A lone arginine supplies the only positive charge at this site on CopZ, a putative copper chaperone from Christensenella. Around it lie two helices and their neighbouring loops, the surface facing a 125-residue nanobody. Every structure and outcome here is computed, so however believable an effect on binding seems, it remains a prediction.

Target sequence: MHKIIKIEGMTCGHCAQRVETLLNQMENVSARVYLEQNAADVDVGAQVSDETLRAVVENAGFQVTSIE

Starting nanobody, numbered sequentially like the target: QVQLVESGGGLVQAGGSLRLACIASGRTISDYNVAWFRQAPGKEREFVAAISKTLDIKYYGESVKGRFTISRDNAKNTVYLQMNRLKPEDTAVYFCAATDERYPYLDDEGDFDFWGQGTQVTVSS

Structure prediction before any mutation:
């Protein structure tokens, strides 16, 4: 299942790389972060909820504005 | 204060499996984020896997994702690491660690306050 997470607060390449690393560490998640789009492009297993994705990104200190 | 003791290490052939246990006492393990780290001789300690206290979110290092599974059994006050399809490169001392911080970086050993003594895993070719 493919989703796009819009993320505020990623102001530099280090922030984007940290978010990408964190998402790719999650069970059943594969991610690519695009800093200039303020977005993560994720492929998730059926058991991965939007609530879980939001929690992971927000626990890292960034704000999720939408998950599409 | 939580005390952690690892068990389940040993010698296993490549392709084999082991299950490590991180047994907690003094406190309830469900109140903690728990991670496994490993250290091979001459190398820096490396993140292996973690399970968050909030929502039991599971995280894995790149080299073990798809082969290792972390889980929590609150009735036994224990966190397990199931290690499948083991490779010689997995040879290391494995440590469990815990923190009750709300927003730790779970792959950063510096964010963990409580550590076990380690258990040796050796994978022969």
């Amino acid at each position: 299942m493919h989703k796009i997470i819009k993320i505020e607060g990623m102001t530099c390449g280090h922030c984007a790389q940290r978010v990408e690393t964190l998402l790719n560490q999650m069970e059943n998640v594969s991610a690519r972060v695009y800093l200039e789009q303020n977005a993560a492009d994720v492929d998730v297993g059926a058991q991965v909820s939007d609530e879980t994705l939001r929690a992971v990104v927000e626990n890292a200190g960034f704000q999720v504005t939408s998950i599409e | 204060q939580v005390q952690l003791v690892e068990s389940g290490g040993g010698l296993v052939q490549a392709g084999g499996s082991l299950r490590l246990a991180c047994i907690a006492s003094g406190r309830t393990i469900s109140d903690y984020n728990v991670a496994w780290f490993r250290q091979a001789p001459g190398k820096e300690r490396e993140f292996v896997a973690a399970i968050s206290k909030t929502l039991d979110i599971k995280y894995y290092g790149e080299s073990v994702k798809g082969r290792f599974t972390i889980s929590r059994d609150n009735a036994k006050n224990t966190v397990y690491l199931q290690m499948n399809r083991l490779k010689p490169e997995d040879t290391a001392v494995y440590f469990c660690a815990a923190t009750d911080e709300r927003y730790p970086y779970l792959d950063d050993e510096g964010d963990f306050d409580f550590w076990g003594q380690g258990t040796q895993v050796t994978v022969s070719s």

The nanobody's CDR2 loop and nearby framework meet the target's L22, N24 to E27, V29, T52 and V56, while CDR3 reaches R18, Q25 and N59. Each round mutates the current lead, initially this starting design, and is judged against it.

In CDR3, the binder's Y103 rests on the target's N59. What does Y103->S do?

The variant is far superior by the score and becomes the current lead. Serine makes a backbone hydrogen bond with N59, and the binder's R102, Y60 and Y105 gain contacts with the target's N59, E27 and L22 respectively. Removing the ring probably lets the loop settle closer.

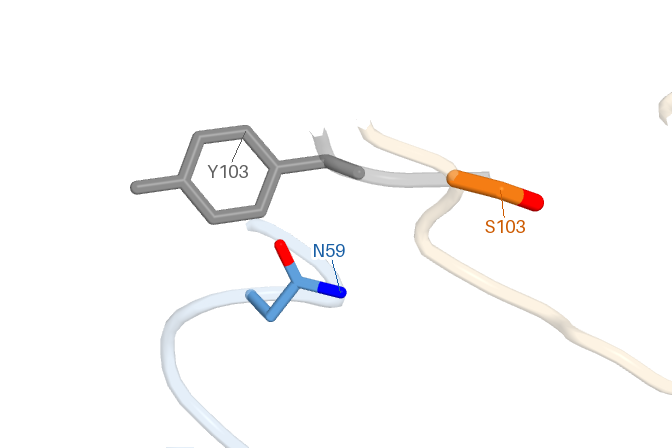
Y103->S beside the target's N59, with the old side chain gray, the new one orange and target residues blue. These views use one predicted model apiece and draw its polar contacts as dashes; the text goes by what most predictions agree on, which may be fewer bonds.

The binder's Y105 packs against the target's R18, L22 and A60, while D113, also in CDR3, has no steady contact. How do Y105->F and D113->A fare together?

By the score the pair is superior, and both carry forward. Phenylalanine keeps the same partners, and alanine makes no steady contact. Shedding a hydroxyl may suit this largely nonpolar patch, but neither mutation can be credited alone.

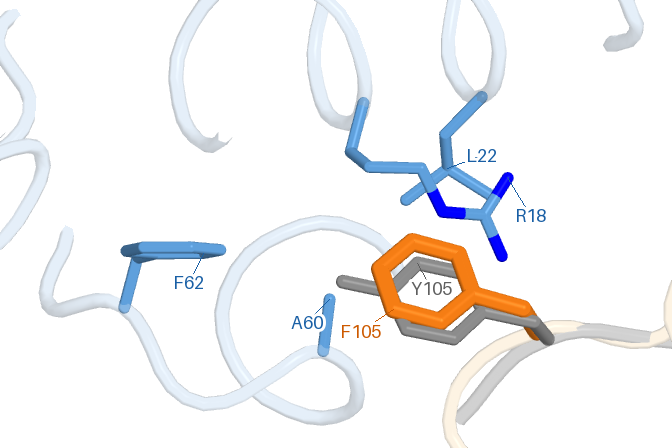
Y105->F with the target's R18, L22, A60 and F62.

In CDR2, the binder's Y59 lies against the target's L22, Q25 and M26. What follows from Y59->N?

The result is far inferior by the score, and no reliable binding arrangement emerges. A short polar amide presumably cannot cover leucine and methionine as the ring does.

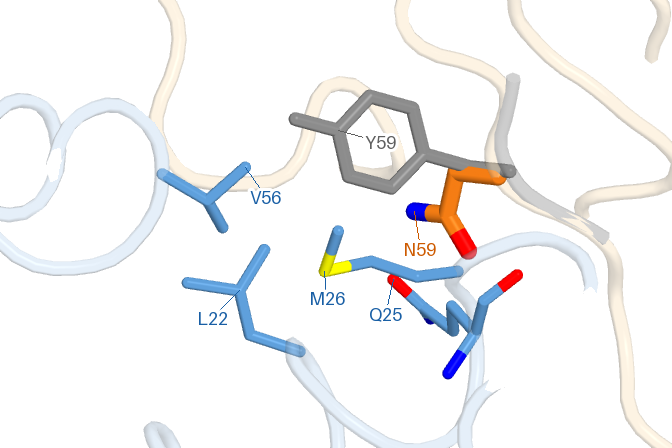
Y59->N, overlaid on the earlier pose, with the target's L22, Q25, M26 and V56.

What about Y59->A, at that same tyrosine?

It proves far inferior by the score. Alanine reaches only the target's Q25, and although the binder's L55 picks up E51, its R102 loses the target's N59. Being nonpolar is apparently not enough.

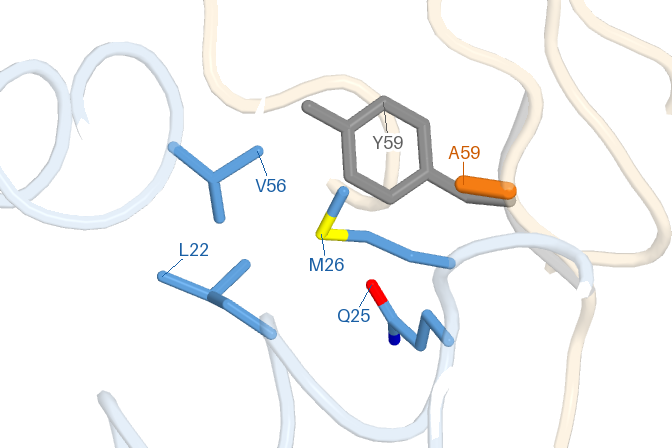
Y59->A with the target's L22, Q25, M26 and V56.

The binder's S103 has a backbone hydrogen bond with the target's N59. How does S103->H compare?

By the score, histidine is inferior. It only grazes N59, and the binder's R102 lets go of that residue. Like the original tyrosine, a ring here seems to hold the loop away.

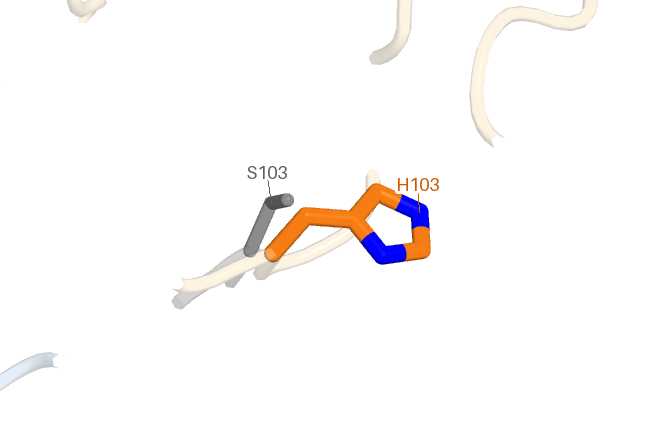
S103->H, with no target residue near enough to draw.

The binder's F105 covers the target's R18, L22 and A60. What happens with F105->V?

The score is about level, and the current lead stays. Valine shifts to the target's N59, with which the binder's P104 gains a backbone hydrogen bond, while I57, Y59 and R102 each lose a contact. These exchanges do not clearly explain the tie.

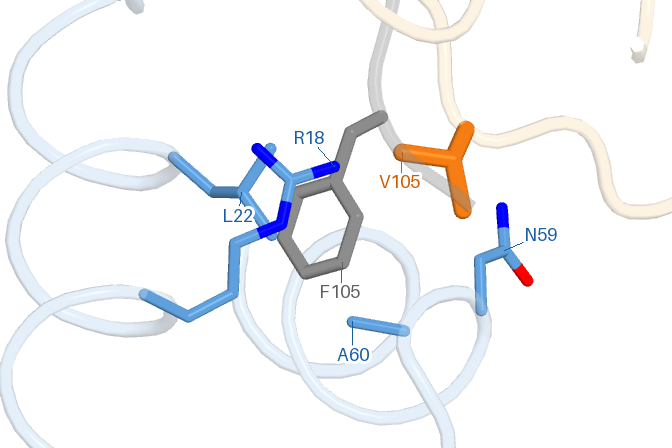
F105->V with the target's R18, L22, N59 and A60.

Both of the binder's rings Y59 and F105 touch the target's L22. What comes of Y59->R with F105->Q?

This combination is far inferior by the score. Arginine retains the target's Q25 and M26, and glutamine hydrogen-bonds to R18 and the N59 backbone, but neither packs on L22. The binder's R102 also detaches. Lost nonpolar packing is a plausible cause, though the two effects cannot be separated.

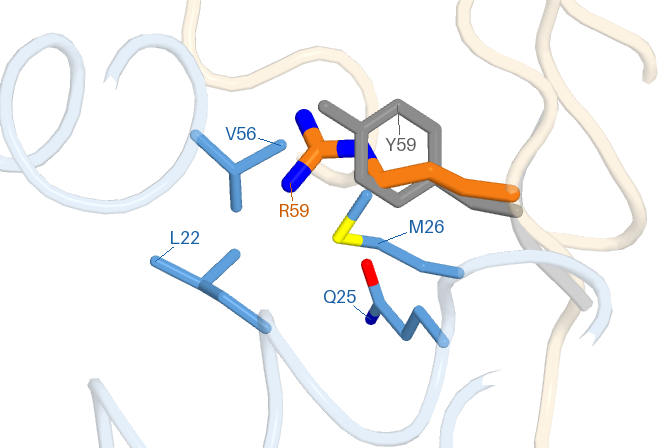
Y59->R with the target's L22, Q25, M26 and V56.

The binder's L55, in CDR2, only brushes the target's A55. Does L55->F matter?

The score hardly moves, and leucine stays. Phenylalanine just skims the target's E51 and A55, suggesting a position too peripheral for extra bulk to count.

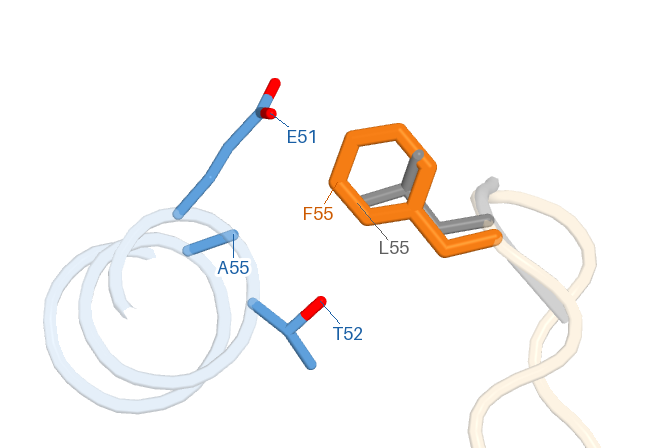
L55->F with the target's E51, T52 and A55.

In CDR3, the binder's L106 has no steady target contact. What does L106->V bring?

Valine is superior by the score and joins the current lead. It lightly touches the target's L22 and Q25. Meanwhile the binder's R102 loses one hydrogen bond to N59, and D107 loses its R18 salt bridge and Q25 packing. The contacts do not explain the gain.

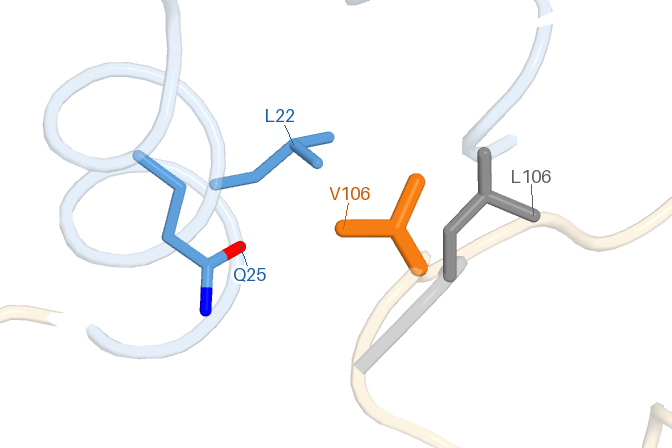
L106->V with the target's L22 and Q25.

The binder's R102 still packs on the target's N59 and hydrogen-bonds to its backbone. How does R102->L fare?

The mutant comes out inferior by the score. Leucine keeps the packing, but its side chain cannot donate a hydrogen bond, which probably accounts for the drop.

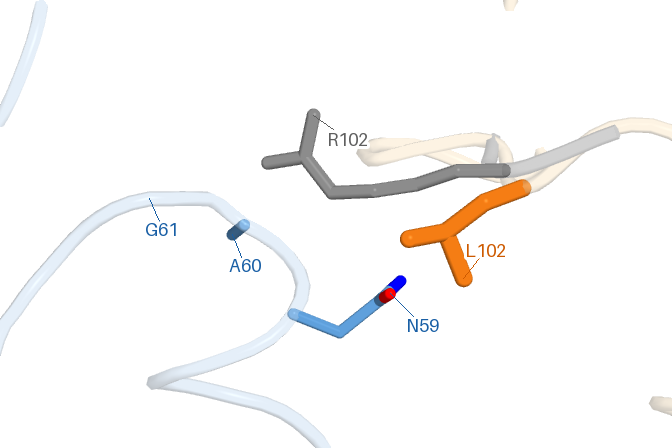
R102->L with the target's N59, A60 and G61.

The binder's Y59 now contacts the target's V56 as well as L22, Q25 and M26. What is the effect of Y59->I?

Isoleucine is far inferior by the score, and the complex cannot be modelled with confidence. A branched hydrophobe seemingly lacks the reach and flat face of tyrosine.

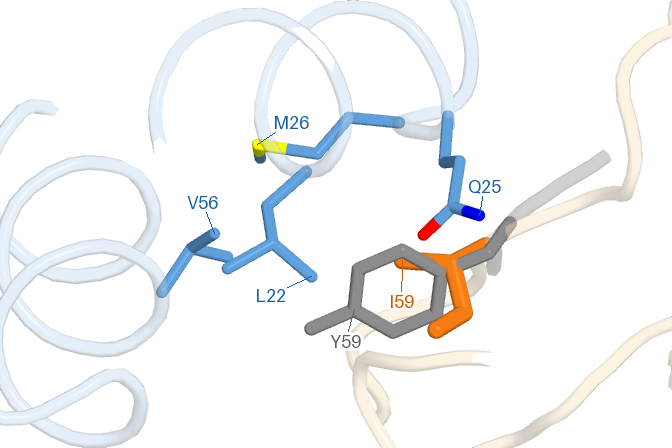
Y59->I with the target's L22, Q25, M26 and V56.

In CDR3, the binder's P104 sits against the target's A60. Where does P104->T lead?

It yields a design far inferior by the score. Threonine bonds backbone to backbone with the target's N59, and the binder's D107 regains its R18 salt bridge, but R102 loses N59 and S103 changes its bond there. Proline's rigidity may be what organizes this loop.

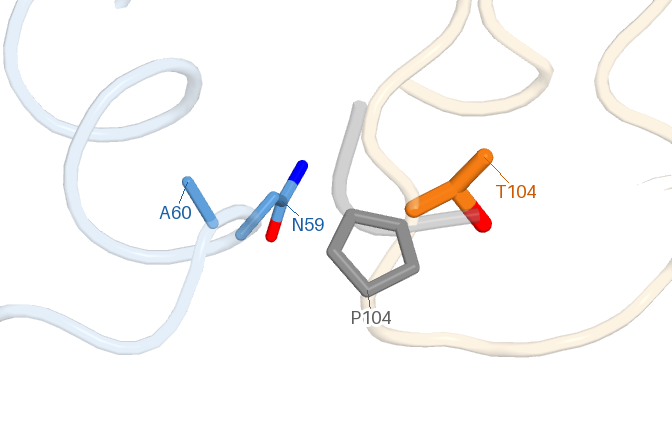
P104->T with the target's N59 and A60.

The binder's Y59 packs on the target's L22, Q25, M26 and V56, and V106 grazes the first two. What about Y59->R with V106->I?

By the score this pair is far inferior, with no dependable placement on the target. The other tyrosine replacements make arginine the likelier cause, but isoleucine is not tested alone.

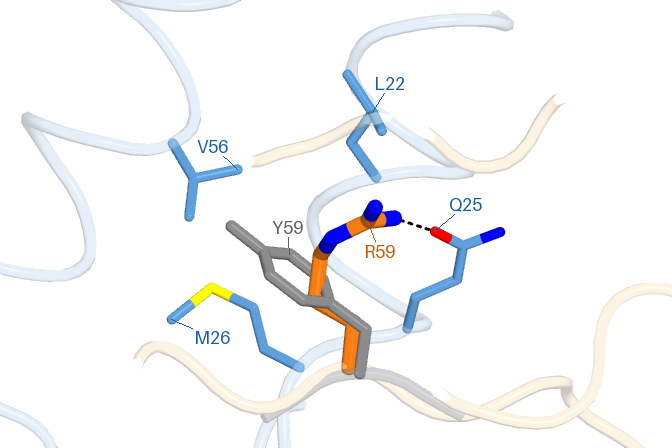
Y59->R with the target's L22, Q25, M26 and V56.

The binder's D107, in CDR3, hydrogen-bonds to the target's Q25. How does D107->F do?

The change is far inferior by the score. The ring makes only glancing contact with the target's L22 and Q25, while the binder's S103 and P104 lose their holds on N59 and A60. Bulk in place of a polar link probably displaces the loop.

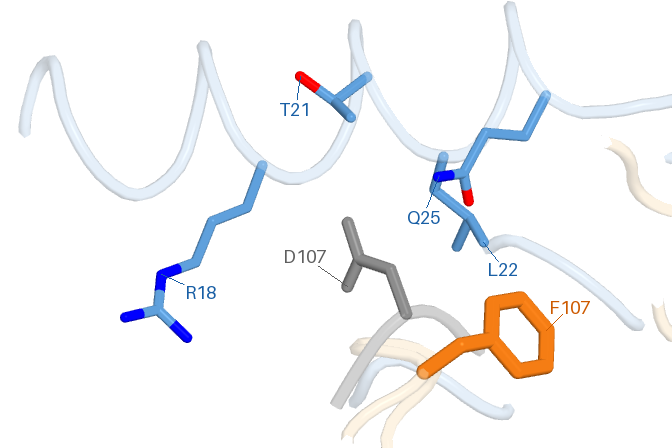
D107->F with the target's R18, T21, L22 and Q25.

The binder's S103 and P104 engage the target's N59 and A60 respectively. What do S103->R and P104->V do together?

They leave the design far inferior by the score. Arginine lies on the target's N59 and G61, valine scarcely reaches N59, and the binder's R102 comes away. Added bulk, lost rigidity or both could be responsible.

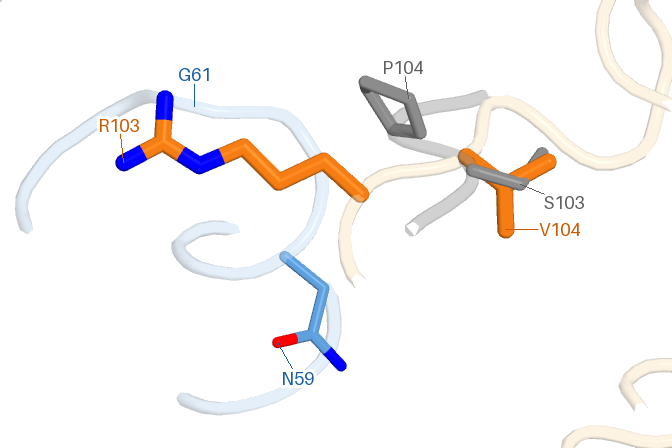
S103->R and P104->V, with the old binder overlaid on the new pose, beside the target's N59 and G61.

In CDR2, the binder's K58 packs on the target's E27, and their backbones share a hydrogen bond. What results from K58->D?

Aspartate is far inferior by the score, and no convincing pose is found. It could in principle keep the backbone bond, so repulsion from the glutamate or lost packing is the likelier explanation.

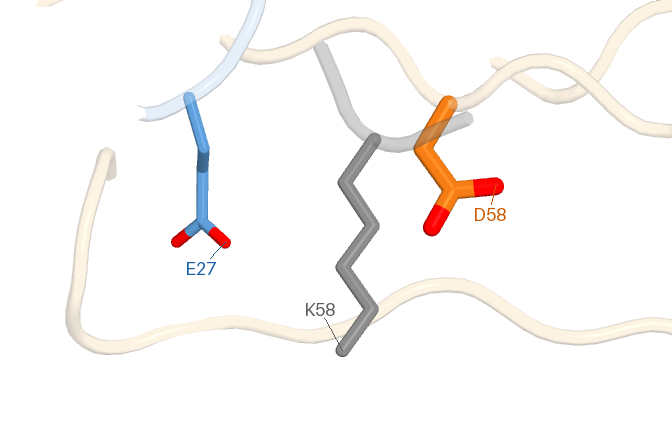
K58->D with the target's E27.

Next door, the binder's I57 rests on the target's T52 and V56. How does I57->Q turn out?

The score marks it as far inferior. Glutamine keeps the target's T52 but trades V56 for M26. A polar amide probably suits this patch less well than a branched hydrocarbon.

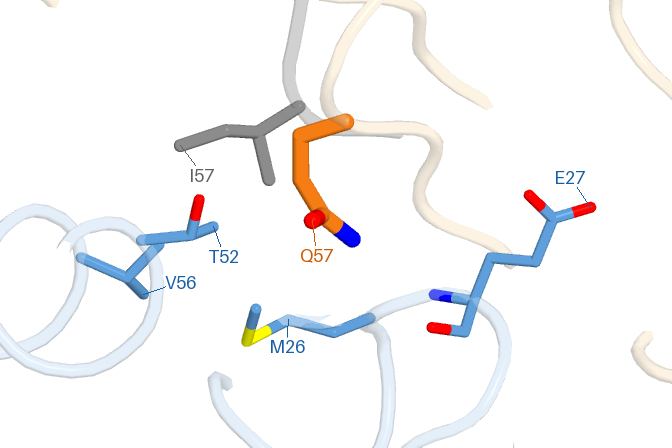
I57->Q with the target's M26, E27, T52 and V56.

The binder's F105 still spans the target's R18, L22 and A60. What does F105->L do?

Leucine is far inferior by the score. It keeps only A60, while the binder's Y59 loses the target's L22 and R102 loses N59. Since valine roughly matched phenylalanine in an earlier lead, size alone cannot explain this; shape or loop context may matter.

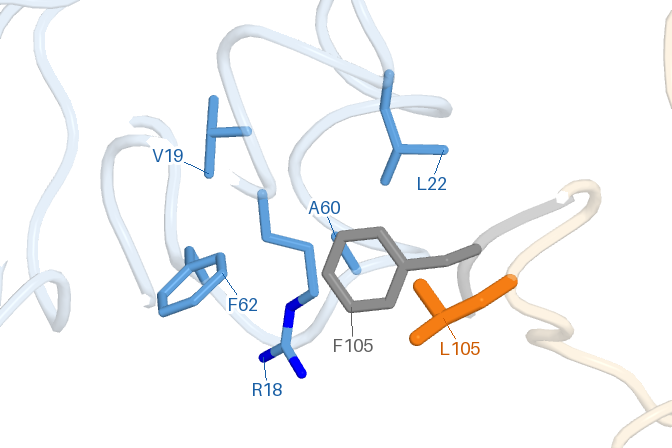
F105->L with the target's R18, V19, L22, A60 and F62.

The best design overall combines Y103->S, Y105->F, L106->V and D113->A. It is far superior to the start by the score, and its predicted interface is confident.

Final sequence: QVQLVESGGGLVQAGGSLRLACIASGRTISDYNVAWFRQAPGKEREFVAAISKTLDIKYYGESVKGRFTISRDNAKNTVYLQMNRLKPEDTAVYFCAATDERSPFVDDEGDFAFWGQGTQVTVSS

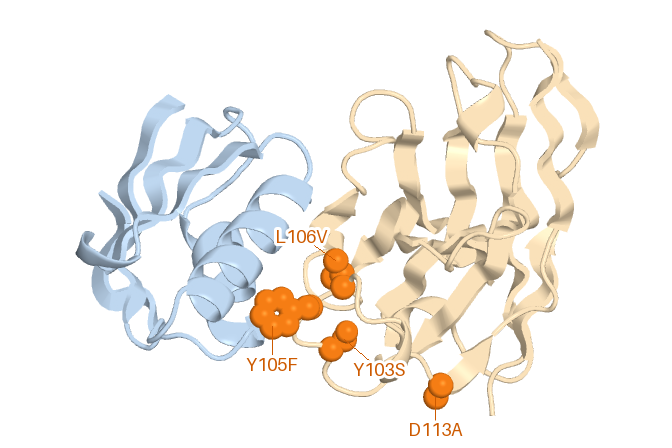
The final complex, with the target pale blue, the binder pale orange and mutated side chains as orange spheres.

For this target, the predictions favor a tyrosine at binder position 59 spanning the target's L22, Q25, M26 and V56. Beside it, they favor nonpolar I57 against the target's T52 and V56, and K58 against E27. The framework's F47, Y60 and K65 add contacts, though none is varied.

In CDR3 they favor a hydrogen-bond donor at 102 and a small residue at 103, both engaging the target's N59, then proline at 104 against A60. Phenylalanine at 105 covers the target's R18, L22 and A60, although valine scores similarly in one setting. Valine is preferred to leucine at 106, and polar D107 suits the target's Q25, while a salt bridge to R18 appears dispensable. The predictions argue against replacing the binder's Y59 or P104, and against a polar residue at 57, an acid at 58, leucine at 105, or bulk at 103 or 107.